# Side-chain swaps in a minibinder against a pentapeptide repeat protein

The target was a pentapeptide repeat-containing protein from Bacteroidota.

Target sequence: MPYDNLIGVSLDNLNLHRAELENTNLSTSSLIDSNLRGAFLYNASLERCNLQGTNLITADLRKTNLVQANLKGCLANFALFNEANLENANLIDANVDGTDFQGAVLRGAIMKCYHLDKANFKNSIFDDKTVWPDNFDAIQKGAIKV

Starting binder: DEDIEKIIKIFEEGIKNNESGEEVLSKLSKKQVKLLRKYFQKILQKVMAKMGSVEEKKKAFELVVDVKTLSRQ

Predicted structure:
Amino acid sequence: MPYDNLIGVSLDNLNLHRAELENTNLSTSSLIDSNLRGAFLYNASLERCNLQGTNLITADLRKTNLVQANLKGCLANFALFNEANLENANLIDANVDGTDFQGAVLRGAIMKCYHLDKANFKNSIFDDKTVWPDNFDAIQKGAIKV
Amino acid sequence: DEDIEKIIKIFEEGIKNNESGEEVLSKLSKKQVKLLRKYFQKILQKVMAKMGSVEEKKKAFELVVDVKTLSRQ
């Protein structure tokens, strides 16, 4: 159980609207129900974070490490996940209206999200372990099966 | 090094005194703001490590992040 200063901290219910958190390592932290609307998280590590219910509307999450993150029920409307690593992340009940997953790694991710038809999946990568809603054709939407 | 420790001490006092991000930012020189931005992760880590409780760590995180964010303007 490794302890670094920022890893594994409880940051639930914080107001981090438009916070500048680029390149920040927050791995294993809890951010449940926090407000990250418009936050700058480019190249941050959120690996194994609990982001359940977090407001990520318009947040910049490009190139983030979100491996095994819990994003259940988060608001990701218009968020940028370009080239983010969402391997084995849980996005059950997330709102992805207008969300940009271009180039994201979705292997093993649970993508039972609302409004998937409104998200951009061009050049995203998924595999046999990725869970999509019934009748969603990820390949037709530009995702690449590996 | 010495300037980074001064920055950390300013944040510690800000947390103890319930200072706003604007109050703390006003106490930082232009050089210290540049150092805060360049060494953000290290400074954030050290300030949070000085806190004993979850609530103090949350205040520290919020304050350091707020000061960095405000310094952008």

All structures and binding outcomes described here came from prediction, and none was measured.

## Round 1: S20T

With S20T, predicted binding stayed about where it was. Binder position 20 lay in a loop, and neither serine nor the slightly larger threonine made steady contact with the target. The starting binder remained the working design.

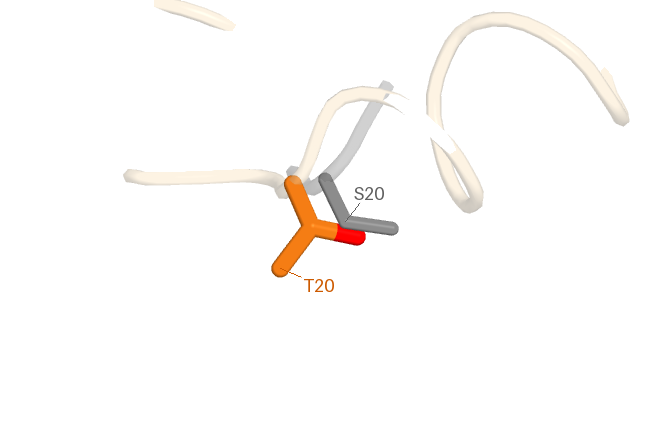
S20T, with the old side chain in gray and the new in orange; target residues, blue in close-ups, are too distant to appear. Here and below, any dashes link polar atoms that lie close in one sampled model; the text follows the consensus of the predictions, so the two can differ.

## Round 2: F40L/M48I

Against the working design, F40L/M48I was predicted to bind more weakly. In binder helix 3, F40 had rested on target L21, and M48 on target L6 and V9. The new L40 only grazed target E20, L21 and T24, and I48 only grazed target I7 and V9. Both replacements were hydrophobic but had less reach, which may have loosened the fit. The pair was dropped.

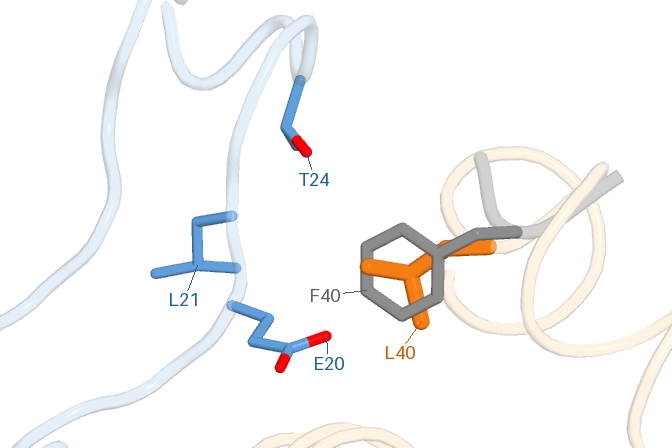
F40L beside target E20, L21 and T24.

## Round 3: L44F/K58T

The binder bearing L44F/K58T was predicted to engage the target far less tightly than the working design. Binder L44, in helix 3, had sat against target L6. K58, in helix 4, had lain along target L11 and L14 and hydrogen-bonded to the D12 backbone. The variant could not be placed reliably, so its contacts were unknown. Crowding by phenylalanine or the short reach of threonine could have been responsible, and neither swap was kept.

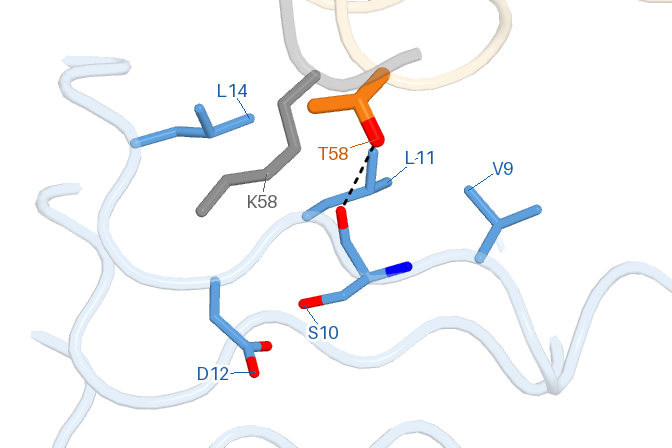
K58T with target V9, S10, L11, D12 and L14.

## Round 4: Q45V/T69A

Carrying Q45V/T69A, the binder outperformed the working design in modelled binding. In helix 3, V45 kept glutamine's contacts with target N5 and L6. In helix 4, A69 gave up threonine's hydrogen bond to the target E20 backbone and only brushed target R18 and E20.

Binder F61 gained contact with target L6, and binder V65 with target L16. Binder Q41 lost its hydrogen bond to the target N25 backbone, and binder K68 its salt bridge to target E22. Better nonpolar packing may have outweighed the polar losses, though neither swap could be credited alone. Both entered the working design.

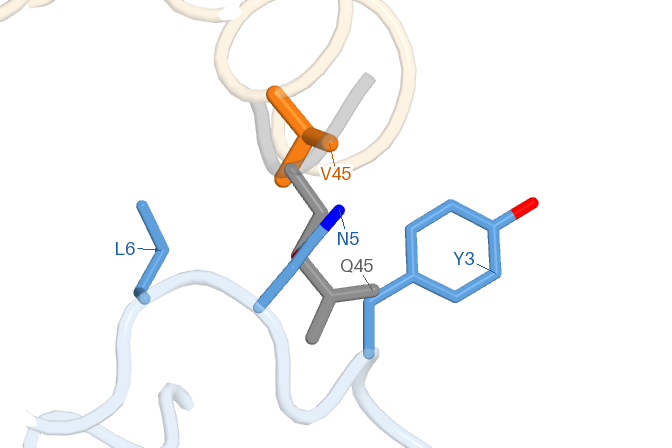
Q45V next to target Y3, N5 and L6.

## Round 5: D66N

Adding D66N was expected to make binding tighter. The aspartate in binder helix 4 had made no steady target contact, and asparagine came only into marginal contact with target N15 and L16. Removing a negative charge near an acidic target may have helped, but the contacts alone did not explain the gain. The swap was carried forward.

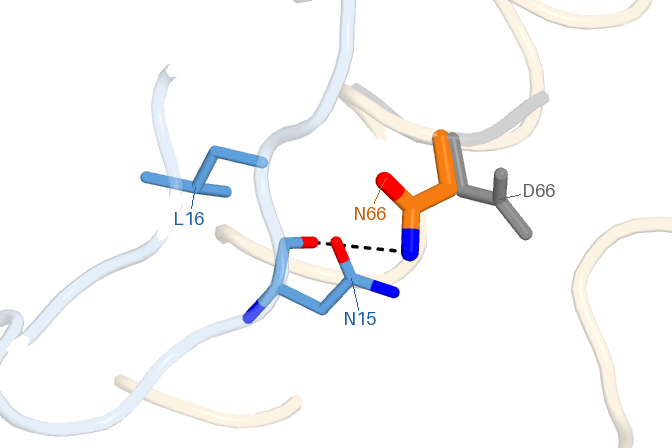
D66N near target N15 and L16.

## Round 6: F40R/R72K

The computed outcome for F40R/R72K, relative to the working design, was a large loss. Binder position 40 traded its packing on target L21 for contact and a salt bridge with target E20. In helix 4, R72 had lain against target E20 and F40 and paired with the E20 charge, despite the positive target R18 nearby. K72 held no steady contact.

Among other shifts, binder K68 lost its salt bridge to target E20. The new charge pair apparently could not replace what was lost, and the swaps were discarded.

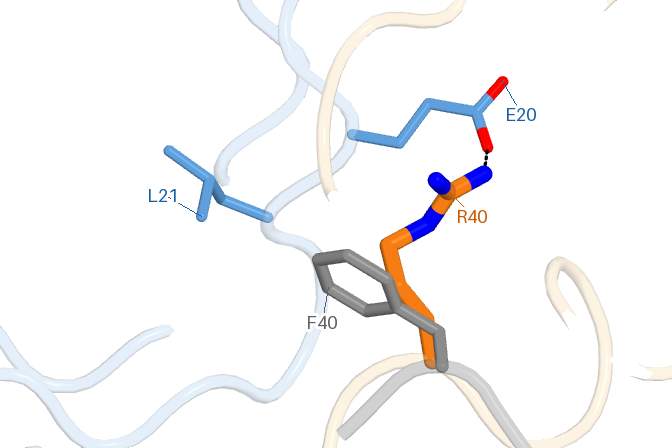
F40R alongside target E20 and L21.

## Round 7: K42E/V45L

With K42E/V45L, predicted binding got worse. Binder position 42, in helix 3, had no steady target contact in either form, and L45 met target N5 and L6 just as valine had. The contacts therefore gave no explanation. Leucine may have fitted less neatly, or the added negative charge may have been unwelcome near an acidic target. The working design was unchanged.

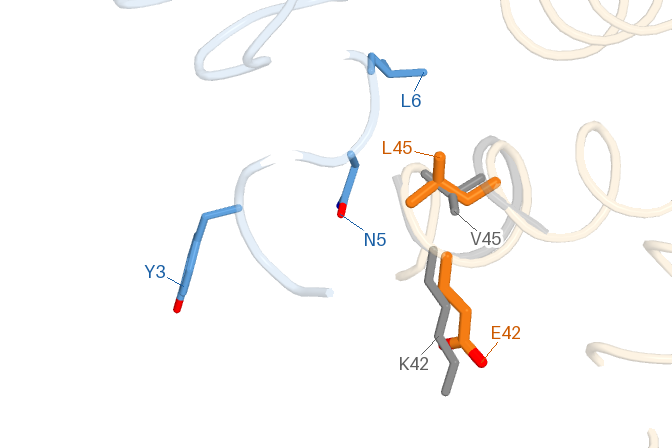
V45L and K42E with target Y3, N5 and L6.

## Round 8: K42M/R72Y

Set against the working design, K42M/R72Y came out far weaker in predicted binding. Binder M42 only skimmed target Y3. Y72 still leaned on target E20, but lacked arginine's salt bridge to it and the contact with target F40. Binder R37 also lost its bridge to target E20. As in round 6, replacing R72 coincided with a large loss, suggesting that its flat, charged tip suited this site. Neither swap was retained.

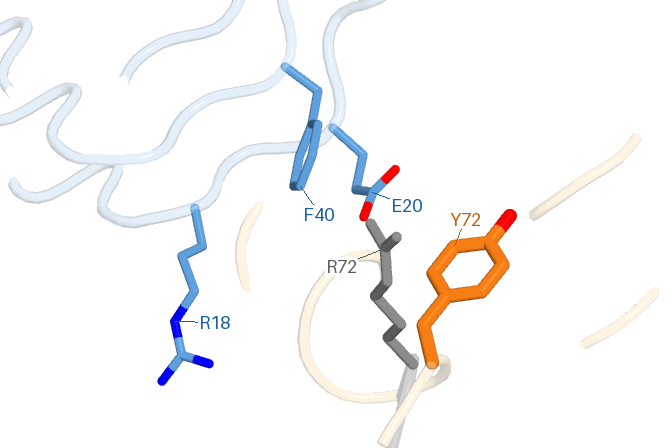
R72Y among target R18, E20 and F40.

## Round 9: R37V/K68Y

The binder bearing R37V/K68Y was modelled as holding the target far less tightly than the working design. Binder R37, in helix 3, and K68, in helix 4, had both formed salt bridges with target E20, and K68 had also hydrogen-bonded to its backbone. The variant docked differently, with V37 making no steady contact and Y68 lying on target L16 and A19. The lost charges had probably helped orient the binder. The pair was rejected.

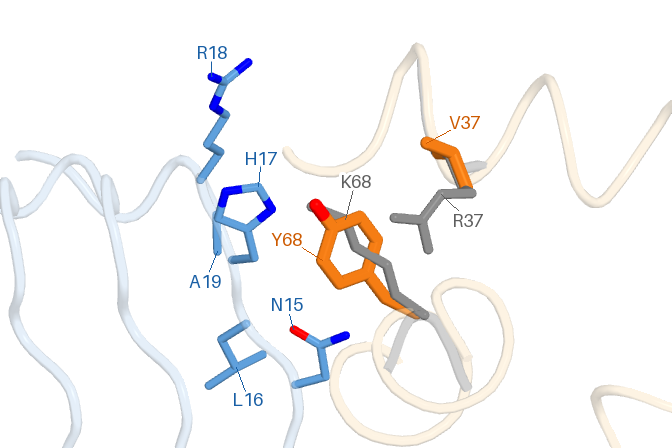
K68Y and R37V with target N15 through A19, the old binder overlaid on the new pose.

## Round 10: Q41M

Carrying Q41M, the binder roughly matched the working design in predicted binding. In helix 3, Q41 had only brushed target N23 and T24, whereas methionine settled against target L6 and T24. The added nonpolar contact brought no clear benefit, so glutamine stayed.

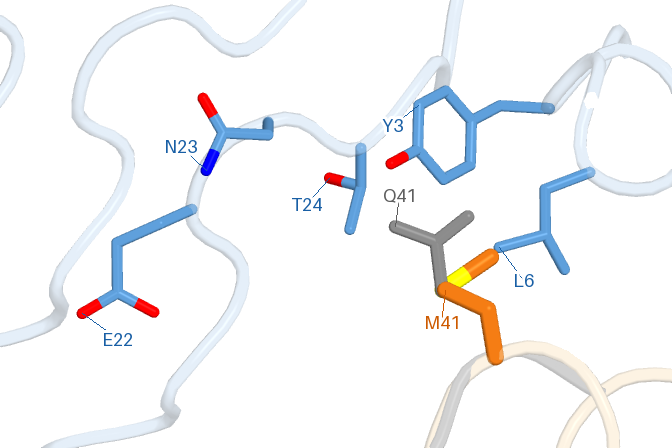
Q41M with target Y3, L6, E22, N23 and T24.

## Round 11: E2K/L44V/K57A

Adding E2K/L44V/K57A was expected to tighten binding. Binder position 2, in helix 1, made no steady target contact before or after. The smaller V44 preserved leucine's contact with target L6. In helix 4, A57 met target Y3, where lysine had had no steady partner.

Binder A49 and M51 gained backbone-to-backbone hydrogen bonds with target M1. Meanwhile, binder F61 lost contact with target L21 and L26, and binder K68 lost its salt bridge to target E20. The smaller side chains may have let the target's N-terminal stretch settle against the binder, although no swap was tested alone. All three joined the working design.

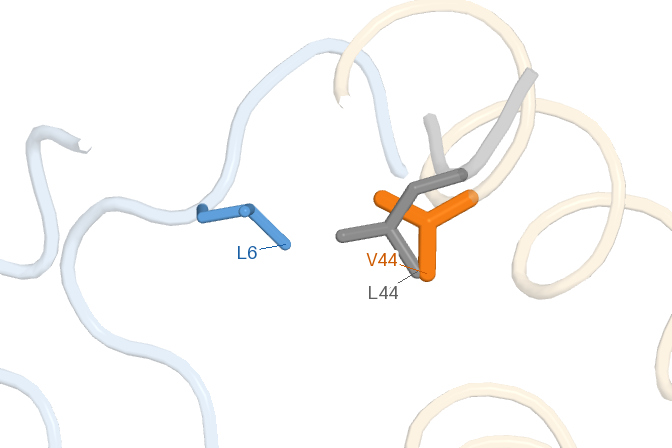
L44V beside target L6.

## Round 12: V45N/A49M

For V45N/A49M, the computed outcome against the working design was a large loss. Binder V45 had nestled against target Y3, D4, N5 and L6. Asparagine hydrogen-bonded to the target Y3 backbone but lost the N5 contact. Further along helix 3, M49 only grazed target M1, and the backbone bonds from binder positions 49 and 51 to that residue disappeared. Binder M48 also lost target Y3. A disturbed hold on the target's N-terminus was a plausible cause, and both swaps were dropped.

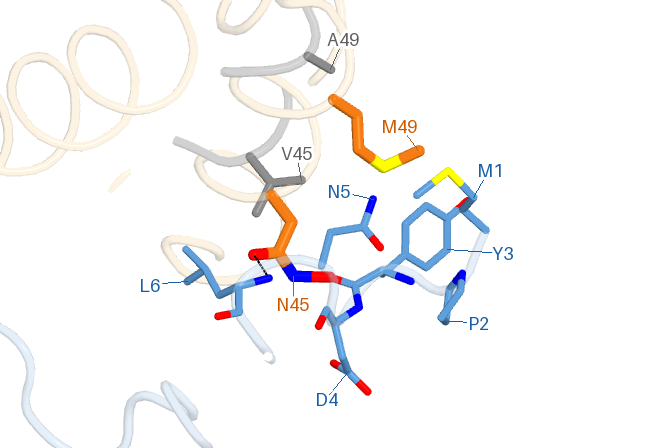
V45N and A49M along target M1 through L6.

## Round 13: G14A/G21A/Q41I

With G14A/G21A/Q41I, predicted binding stayed about level. Binder positions 14 and 21, in helices 1 and 2, had no steady target contact as glycine or alanine. Q41 by now rested on target L6, whereas isoleucine only skimmed target L6 and T24. Binder N66 and R72 gained hydrogen bonds to the backbones of target N15 and R18, respectively, without a net advantage. None of the swaps was kept.

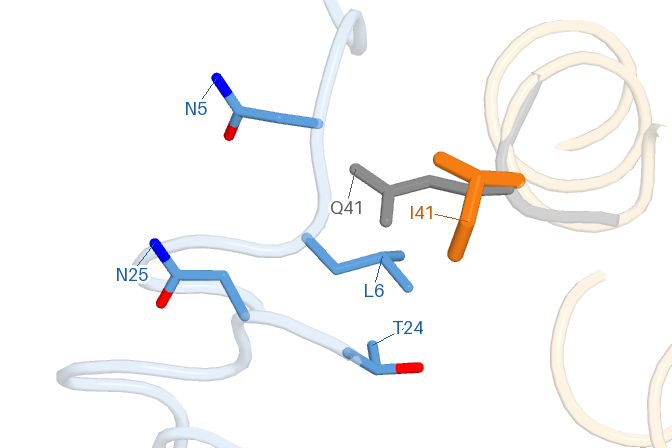
Q41I near target N5, L6, T24 and N25.

## Round 14: Q41V

Compared with the working design, Q41V was about equivalent in modelled binding. Valine made only glancing contact with target L6 and T24, and binder M48 also lost its packing on target L6. Together with the methionine and isoleucine results, this suggested that binder position 41 was tolerant. Glutamine was again retained.

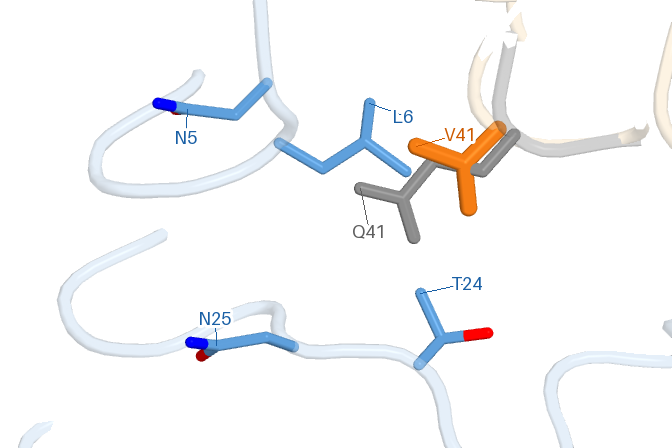
Q41V near target N5, L6, T24 and N25.

## Round 15: D3E/V54E/E56D

The binder bearing D3E/V54E/E56D was predicted to engage the target about as tightly as the working design. Binder positions 3, in helix 1, and 56, in helix 4, stayed acidic and without steady target contact. Position 54 brushed target M1, Y3 and S10 as either valine or glutamate, and was probably too peripheral to matter much. The swaps were not adopted.

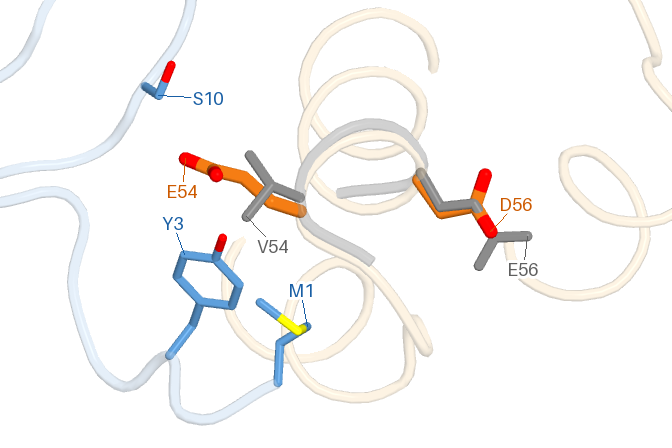
V54E and E56D with target M1, Y3 and S10.

## Round 16: F40Y/K58G/N66E

Carrying F40Y/K58G/N66E, the binder fell far short of the working design in predicted binding. Y40 kept the contact with target L21 and added packing and a hydrogen bond to target T24. G58 lost lysine's bond to the target D12 backbone and scarcely reached target S10, L11 and L14. E66 lost asparagine's faint contact with target N15 and L16.

Packing on target L6 and L16 also thinned, although binder K68 regained its salt bridge to target E20. Removing K58 was a likely cause, but the swaps could not be separated. All were discarded.

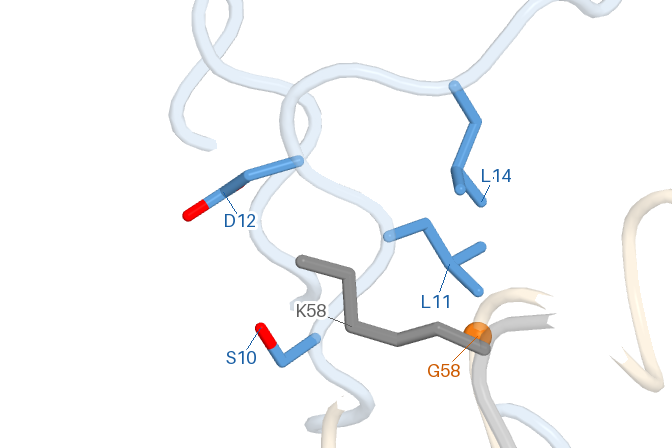
K58G facing target S10, L11, D12 and L14.

## Round 17: K58H

Adding K58H was expected to make binding far weaker. Histidine still met target S10 and L14, but lost the contact with target L11 and the hydrogen bond to the D12 backbone. A new contact between binder V54 and target M1 did not compensate. This single swap isolated position 58, where lysine probably worked by laying its long carbon chain across the leucines while its amine reached the backbone. K58 stayed.

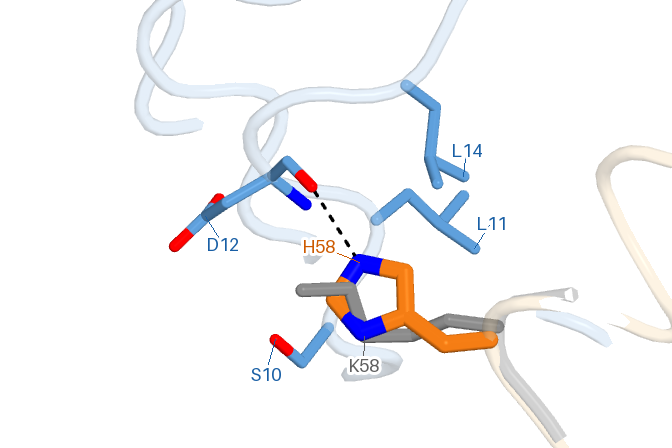
K58H facing target S10, L11, D12 and L14.

## Round 18: A49V/M51R/K68Y

The predicted outcome for A49V/M51R/K68Y, relative to the working design, was a large loss. Binder A49 and the loop residue M51 had bonded backbone to backbone with target M1, while binder K68 had lain against target E20 and bonded to its backbone. No reliable binding arrangement emerged, so the loss could not be traced to particular contacts. K68Y had also accompanied the large loss in round 9, but was never tested alone. The swaps were dropped.

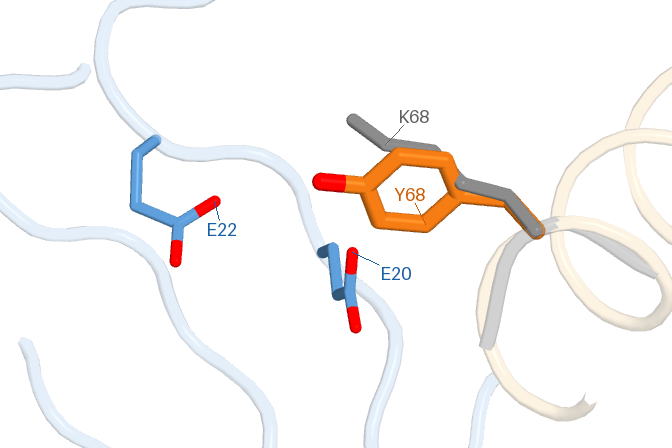
K68Y with target E20 and E22, the variant overlaid on the earlier design's pose.

## The final design

The best design was the working design from round 11, carrying E2K/L44V/Q45V/K57A/D66N/T69A. It was predicted to bind far better than the start, with a confidently modelled interface.

Final binder: DKDIEKIIKIFEEGIKNNESGEEVLSKLSKKQVKLLRKYFQKIVVKVMAKMGSVEEAKKAFELVVNVKALSRQ

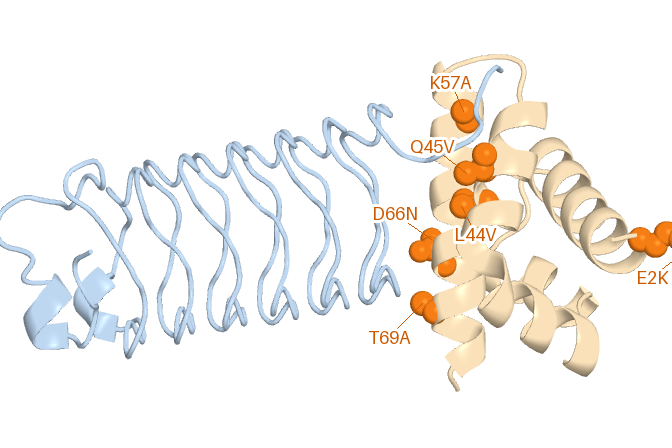
The whole final complex, with the target pale blue, the binder pale orange and side chains that differ from the start as orange spheres.

## What the target wants from a binder

The predictions favored binder helices 3 and 4 lying across the target's loops with a nonpolar center. Binder F40 covered target L21, V44 and M48 met target L6, F61 met target L6, L11 and L16, and V65 met target L16 and A19. Near the target's N-terminus, they favored compact nonpolar residues: binder V45 and A57 against target Y3, and A49, whose backbone joined that of M51 in bonding to target M1.

Around this center, they favored long charged side chains. The clearest case was binder K58, spanning target S10, L11 and L14 and bonding to the D12 backbone. Binder R37, K68 and R72 converged on target E20, although the evidence for them came from combined swaps. Binder E62 bonded to the target N15 backbone but was never varied. Neutral asparagine was preferred to aspartate at binder position 66, while position 41 accepted several side chains.

The predictions argued most directly against replacing binder K58. Less directly, they disfavored removing the positive residues around target E20, shortening the reach of binder F40 and M48, placing leucine or asparagine at position 45, and enlarging A49. An extra hydrogen bond or salt bridge did not rescue variants that gave up these established contacts.